The target is a DUF86 domain-containing protein from Bacteroidales, possibly a single domain of it: MRETAKDKGRLQHILSSIERVQEFTKGMSKEELVNDTLHLHATVYNVQIVGEAVYKLTKEFKESHTETPWRMIEKMRHILVHDYYQINLDILWIVINEDLPVLEEQIKKYISDFKE

The starting binder was a nanobody (VHH): QVQLVESGGGLVQAGGSLRLSCAASGRTSSAYYMGWFRQAQGKEREFVATINLKSGSTYYTNSVKGRFTISRDDATNTVYLQMNSLKPEDTAIYYCAALKTRGFLRMLDAEAYNYWGQGTQVTVSS

Backbone model:
Amino acid sequence: MRETAKDKGRLQHILSSIERVQEFTKGMSKEELVNDTLHLHATVYNVQIVGEAVYKLTKEFKESHTETPWRMIEKMRHILVHDYYQINLDILWIVINEDLPVLEEQIKKYISDFKE
Amino acid sequence: QVQLVESGGGLVQAGGSLRLSCAASGRTSSAYYMGWFRQAQGKEREFVATINLKSGSTYYTNSVKGRFTISRDDATNTVYLQMNSLKPEDTAIYYCAALKTRGFLRMLDAEAYNYWGQGTQVTVSS
């Protein structure tokens, strides 16, 4: 079962992407982020990577860790970037400050539970 | 435990308006969001609108933006959905729901909601 063994690496990629979002938005207000296109797009990119990486986790892993809302995280890229070129900034700000911190904590625990 | 009771549904002509109410009772201080979902015949229950009970921030599905307004009266623990410019596509059973946990992704997920009303029918005729 090599696909399940790859889930730890996928979790580490998720964690790295969350940490980049935190770095890119450190010390910024919502208004500052909105007005800084470089940081904004880099932040959105990493949030989308989180969704893509979650999609790649095995079904077996996701079914054994049901406290994490995997289905909604997978949809996150479609939620944040709807209408051609338009980013939903209010949603992005909430995801950064509420969803990602909880997800980060869960991902760290899941990584620590691996016994390679 | 939270109990939710909807009212205000009915039959209305296209272009008309309705105001839905959701009265909450019980331990309402444990909820972070209250909002509305709807289910048209033969379809899945879909997110319509929500209000963050701590901040007052509101969120809407795209198809209702500009036409629907969610609001809250803290004194009566009642959440309202003002529905203007109604279309036949808005025909559905409307459910009030309450969510105990934070998170935008959970807010959109009907399966995450802890408490549900019994629903109120809205029918928009052409």

The site on the target is mostly helical. It offers hydrophobic side chains, including M72, I73, M76, I79, I91, I94, V95 and loop residue P69, alongside basic K75 and acidic D90, E98 and D99. All structures and outcomes here come from computation, not from experiments. Numbering runs sequentially along each chain rather than by an antibody scheme. Each variant was built on the best design so far, called the template.

## Variant 1: Y33L/Y59W

Binder Y33 in CDR1 and Y59 in CDR2 had no assignable contacts, because the starting nanobody could not be placed reliably. Y33L/Y59W ranked lower. Its placement was also uncertain, leaving no structural explanation.

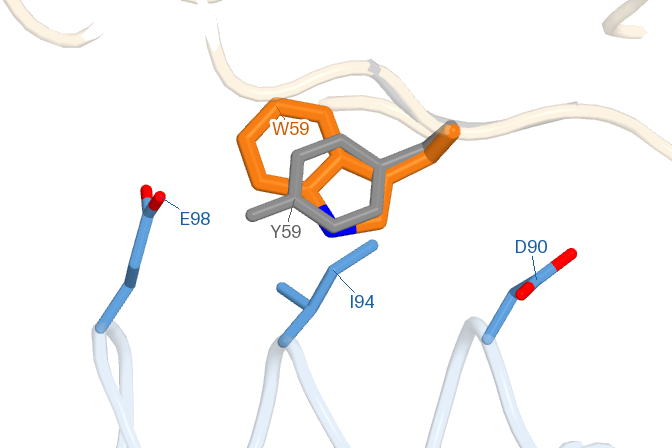
Y59W near target D90, I94 and E98, with the old binder laid onto the new pose, the old side chain gray, the new one orange and the target blue. These views use one predicted model apiece and draw its polar contacts as dashes; only those that persist from model to model count as bonds in the text.

## Variant 2: R106S

R106S replaced a CDR3 arginine whose partners were likewise unknown. Predicted binding was stronger, and this became the template. The nanobody now had a defined pose, although S106 made no consistent contact. Removing a bulky, charged side chain may have let the loop settle.

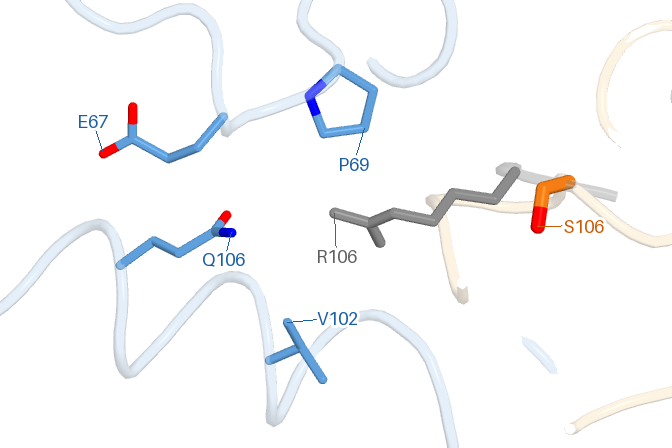
R106S with target E67, P69, V102 and Q106.

## Variant 3: G103N/L105F

In CDR3, G103 grazed target D99, while L105 lay against target I79, I91 and V95 and hydrogen-bonded to D99 through its backbone. G103N/L105F was predicted to weaken binding. The pose became uncertain again, perhaps because one or both larger residues crowded the loop.

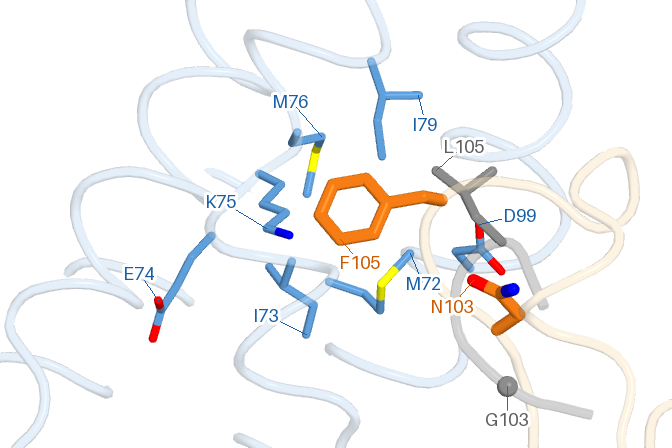
G103N/L105F amid target M72, K75, M76, I79 and D99.

## Variant 4: A112R

A112R altered a CDR3 alanine with no regular partner. Predicted affinity was essentially unchanged, so the template was kept. The arginine only brushed target P69, apparently too lightly to matter.

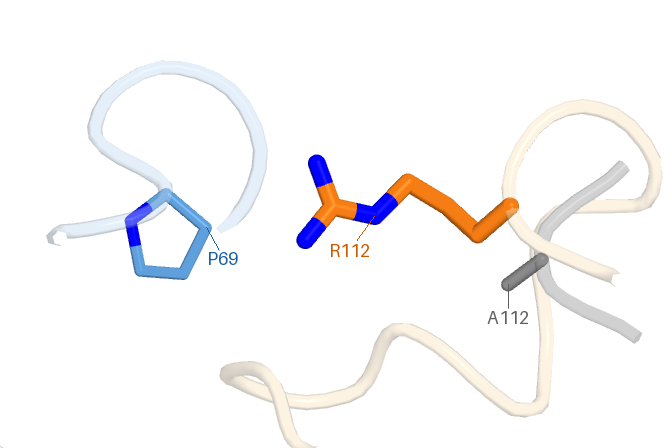
A112R beside target P69.

## Variant 5: Y59V

Binder Y59 hydrogen-bonded to target N88 and rested on D90 and I91. With Y59V, predicted affinity increased, and the change was carried forward. Valine met target I91 and I94, while binder F104 lost contact with target V95. A compact nonpolar group probably suited the two isoleucines well enough to outweigh the lost hydrogen bond.

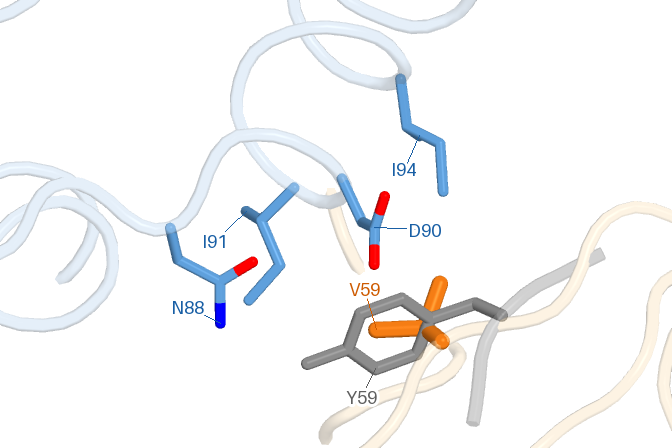
Y59V with target N88, D90, I91 and I94.

## Variant 6: A112R

A112R was tried on the new template, where the alanine still lacked a partner. The variant ranked about level and was set aside. Contacts shifted elsewhere, including a new hydrogen bond from binder Y32 to target E98, but the arginine itself found no lasting contact.

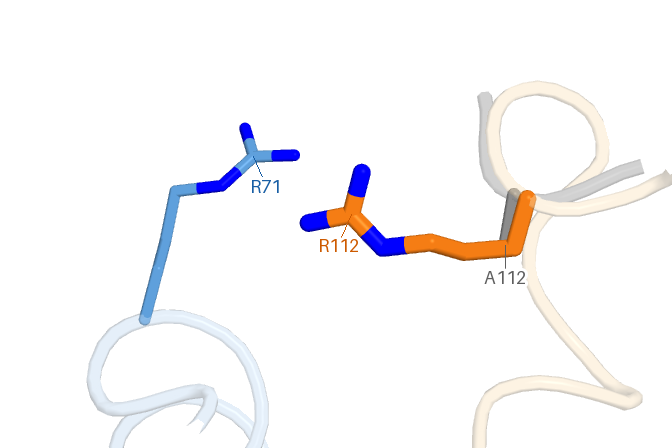
A112R near target R71.

## Variant 7: A31I

A31I enlarged a CDR1 residue that did not consistently reach the target. Predicted binding stayed much the same, and alanine was retained. Isoleucine made no steady contact either, so its extra hydrophobic surface presumably went unused.

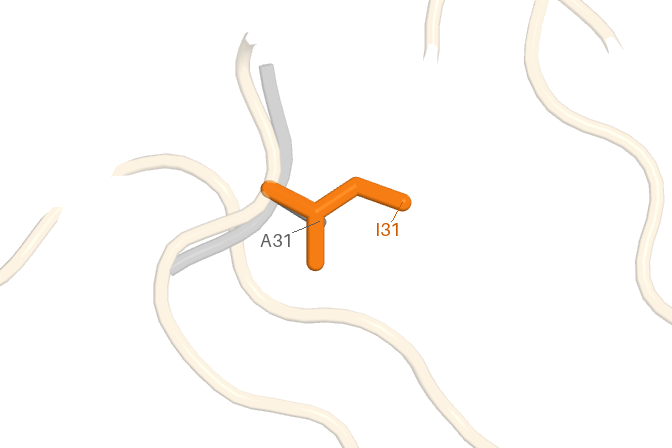
A31I, with no target residue near enough to draw.

## Variant 8: Y33K/L105T

Binder Y33 hydrogen-bonded to target E98, and L105 contacted target M76, I91 and V95 while its backbone bonded to D99. Predicted affinity decreased sharply with Y33K/L105T. The pose shifted, and both new residues merely skimmed the target. New salt bridges from binder D109 and E111 to target K75 did not compensate. Lost hydrophobic packing and hydrogen bonding were the likely cost, though the two changes cannot be separated.

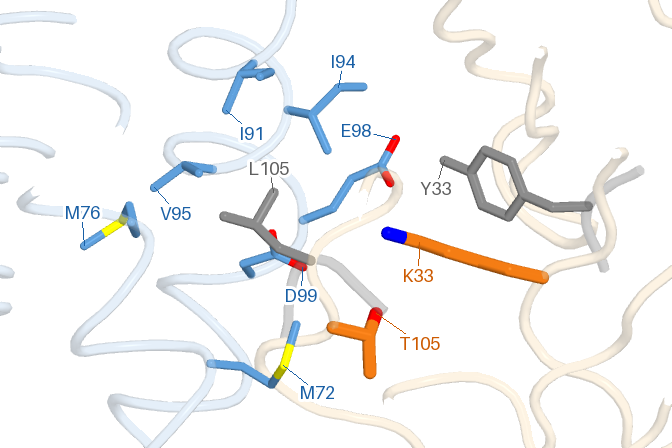
Y33K/L105T with target M76, I91, I94, V95, E98 and D99.

## Variant 9: D109I/E111W

In CDR3, D109 formed a salt bridge with target R71 and touched M72, whereas E111 had no regular partner. D109I/E111W made little difference to predicted binding and was dropped. Isoleucine kept the M72 contact and tryptophan gained none, suggesting that the salt bridge was dispensable.

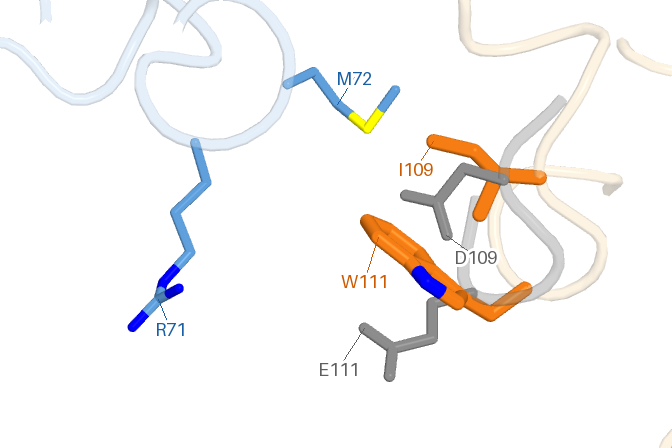
D109I/E111W with target R71 and M72.

## Variant 10: F104L

F104 in CDR3 nestled among target P69, I73, M76, D99 and L100. F104L ranked alongside the template, which stayed in place. Leucine still met target P69 and I73 and reached V102 and L103, while other contacts rearranged. This largely nonpolar patch seemed to accept an aliphatic side chain as well as a ring.

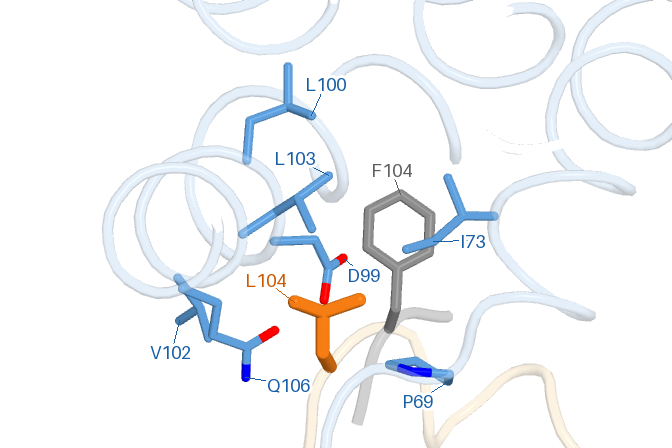
F104L among target P69, I73, L100, V102 and L103.

## Variant 11: R102P/D109E

R102 in CDR3 formed salt bridges with target E98 and D99, and binder D109 engaged target R71 and M72. R102P/D109E was predicted to strengthen binding greatly, and both changes entered the template.

In a shifted pose, proline lay against target P69, D99 and V102, and glutamate paired with target K75. Binder Y33 moved its hydrogen bond from target E98 to D99 and gained contact with I94, while binder Y32 reached target V102. Proline may have stiffened the loop in a shape that packed better, but neither change was tested alone.

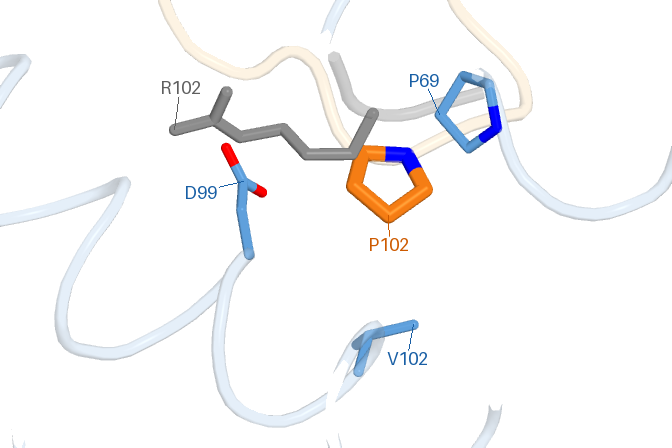
R102P with target P69, D99 and V102, the old binder laid onto the new pose.

## Variant 12: S57R/E109G

S57 in CDR2 touched target I94, and binder E109 paired with target K75. S57R/E109G left predicted affinity about where it was and was not adopted. Arginine stretched across target W93, I94 and N97 and formed a salt bridge with E98, while glycine lost the K75 pairing. Gain and loss may have cancelled, or both may have been small.

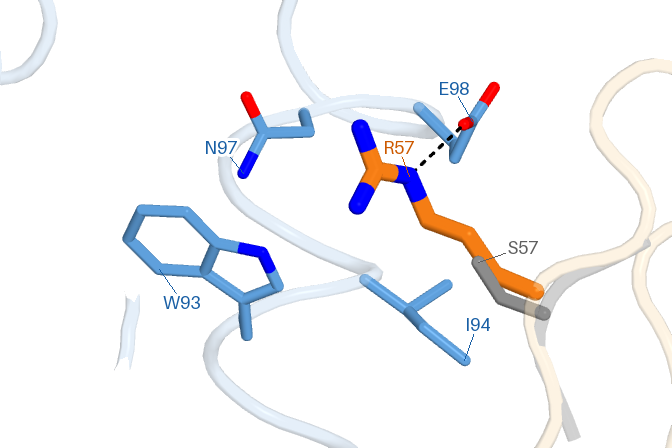
S57R with target W93, I94, N97 and E98.

## Variant 13: F104Y/E109D

Binder F104 sat among target P69, M72, I73, M76, L100 and L103, its backbone bonded to target D99, and binder E109 paired with K75. Predicted binding was similar after F104Y/E109D, so the template stood. Tyrosine kept most of the packing and added a hydrogen bond to the D99 backbone, while aspartate preserved the salt bridge. Both conservative changes appeared to do much the same job as before.

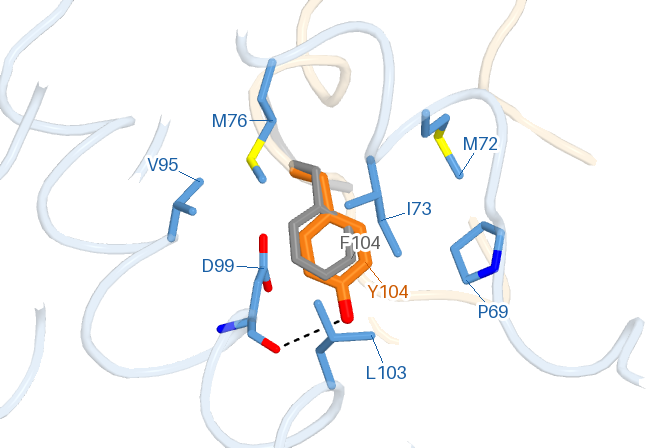
F104Y among target P69, M72, I73, M76, D99 and L103.

## Variant 14: M107A/E109D

M107 in CDR3 leaned on target I91, and binder E109 still paired with target K75. M107A/E109D ranked higher and became the template. Both positions kept their partners. Elsewhere, binder Y33, N52 and F104 gained packing against target I91, I94 and V95, respectively, although some CDR3 contacts were lost. Trimming the methionine may have allowed a closer fit, but that change was not isolated.

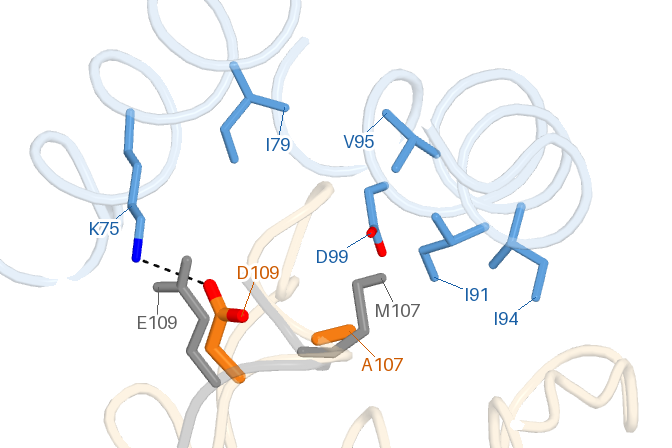
M107A/E109D with target K75, I79, I91, I94 and V95.

## Variant 15: A112R

By now, binder A112 rested against target M72. This time A112R gave weaker predicted binding. In a different pose, arginine contacted target P69 and hydrogen-bonded to the backbone of target T66 and E67. The long side chain, tolerated while this position lay outside the interface, probably no longer fitted.

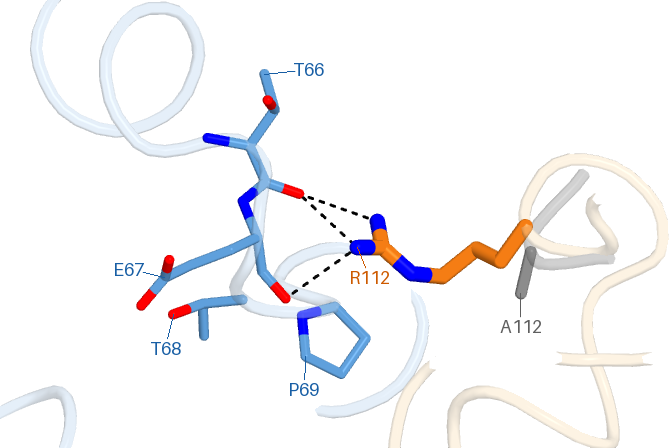
A112R with target T66, E67, T68 and P69, the old binder laid onto the new pose.

## Variant 16: S55D

S55 in CDR2 touched target E98 and hydrogen-bonded to it. S55D ranked far lower. The pose changed, and aspartate had no stable partner. The likely cause was replacing a hydrogen-bond donor with a negative charge beside a glutamate.

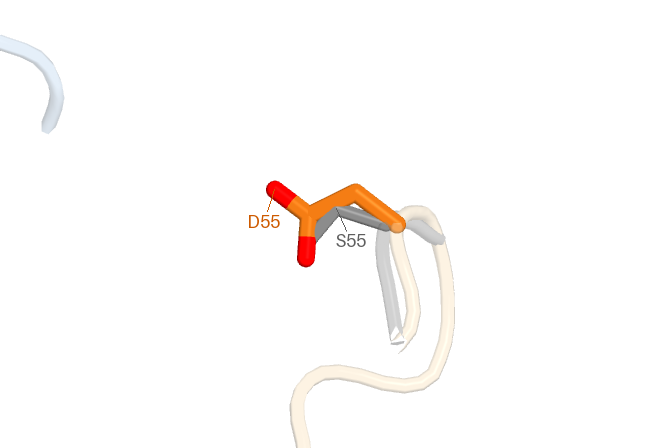
S55D, with the old binder laid onto the new pose and no target residue near enough to draw.

## Variant 17: V59Y/F104Y

Binder V59 contacted target D90 and I91, and binder F104 occupied the patch around target I73 and M76. Predicted affinity decreased with V59Y/F104Y. Y59 met target I94 and hydrogen-bonded to E98, while Y104 bonded to the target D99 backbone but lost V95 and L103. Binder Y33 also lost its packing. Since valine had earlier outranked tyrosine at 59, that reversal was the likelier cause.

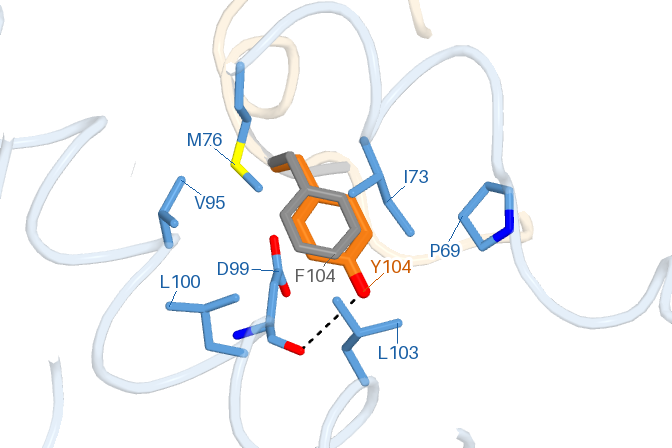
F104Y with target P69, I73, M76, V95, D99 and L103.

## Variant 18: Y33A

Binder Y33 lay across target I91, I94 and D99 and hydrogen-bonded to D99. Predicted binding was far weaker with Y33A. Alanine held no lasting contact and the nanobody took a different pose, suggesting that the tyrosine had anchored it.

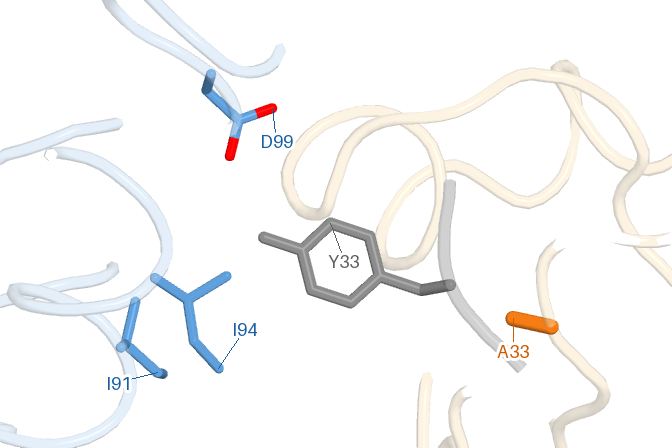
Y33A with target I91, I94 and D99.

## The final design

The best design overall was variant 14, which ranked far higher than the start and had a confidently modelled interface. It carried Y59V/R102P/R106S/M107A, with position 109 back at aspartate: QVQLVESGGGLVQAGGSLRLSCAASGRTSSAYYMGWFRQAQGKEREFVATINLKSGSTVYTNSVKGRFTISRDDATNTVYLQMNSLKPEDTAIYYCAALKTPGFLSALDAEAYNYWGQGTQVTVSS

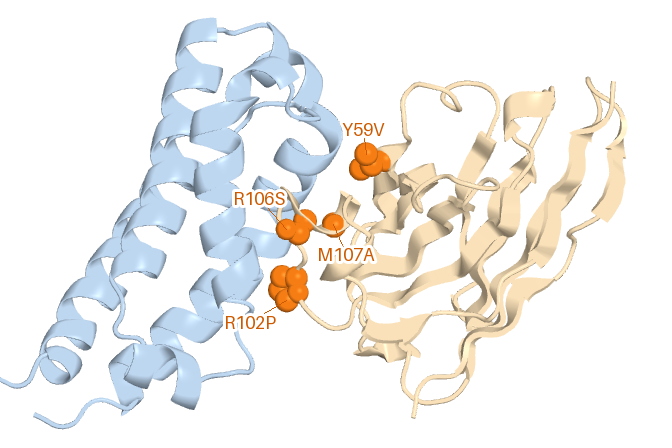
The final complex, with the target pale blue, the binder pale orange and side chains that differ from the start as orange spheres.

The predictions favor a binder that covers two hydrophobic patches. Around target I73, M76 and I79, they favor large nonpolar side chains: phenylalanine at binder 104, where leucine was also tolerated, and leucine at 105. Around target I91 and I94, they favor compact residues at binder 59 and 107, plus a tyrosine at 33 that both packs and hydrogen-bonds to target D99. Serine at binder 55 suits target E98, and the preferred CDR3 has proline at 102 and serine at 106. An acid at 109 can pair with target K75 but appeared less important.

The predictions argue against an acid at 55, removing the ring at 33, and arginine at 112 once that position meets the target. Extra bulk at positions that do not reach the target, such as 31, brought no predicted gain.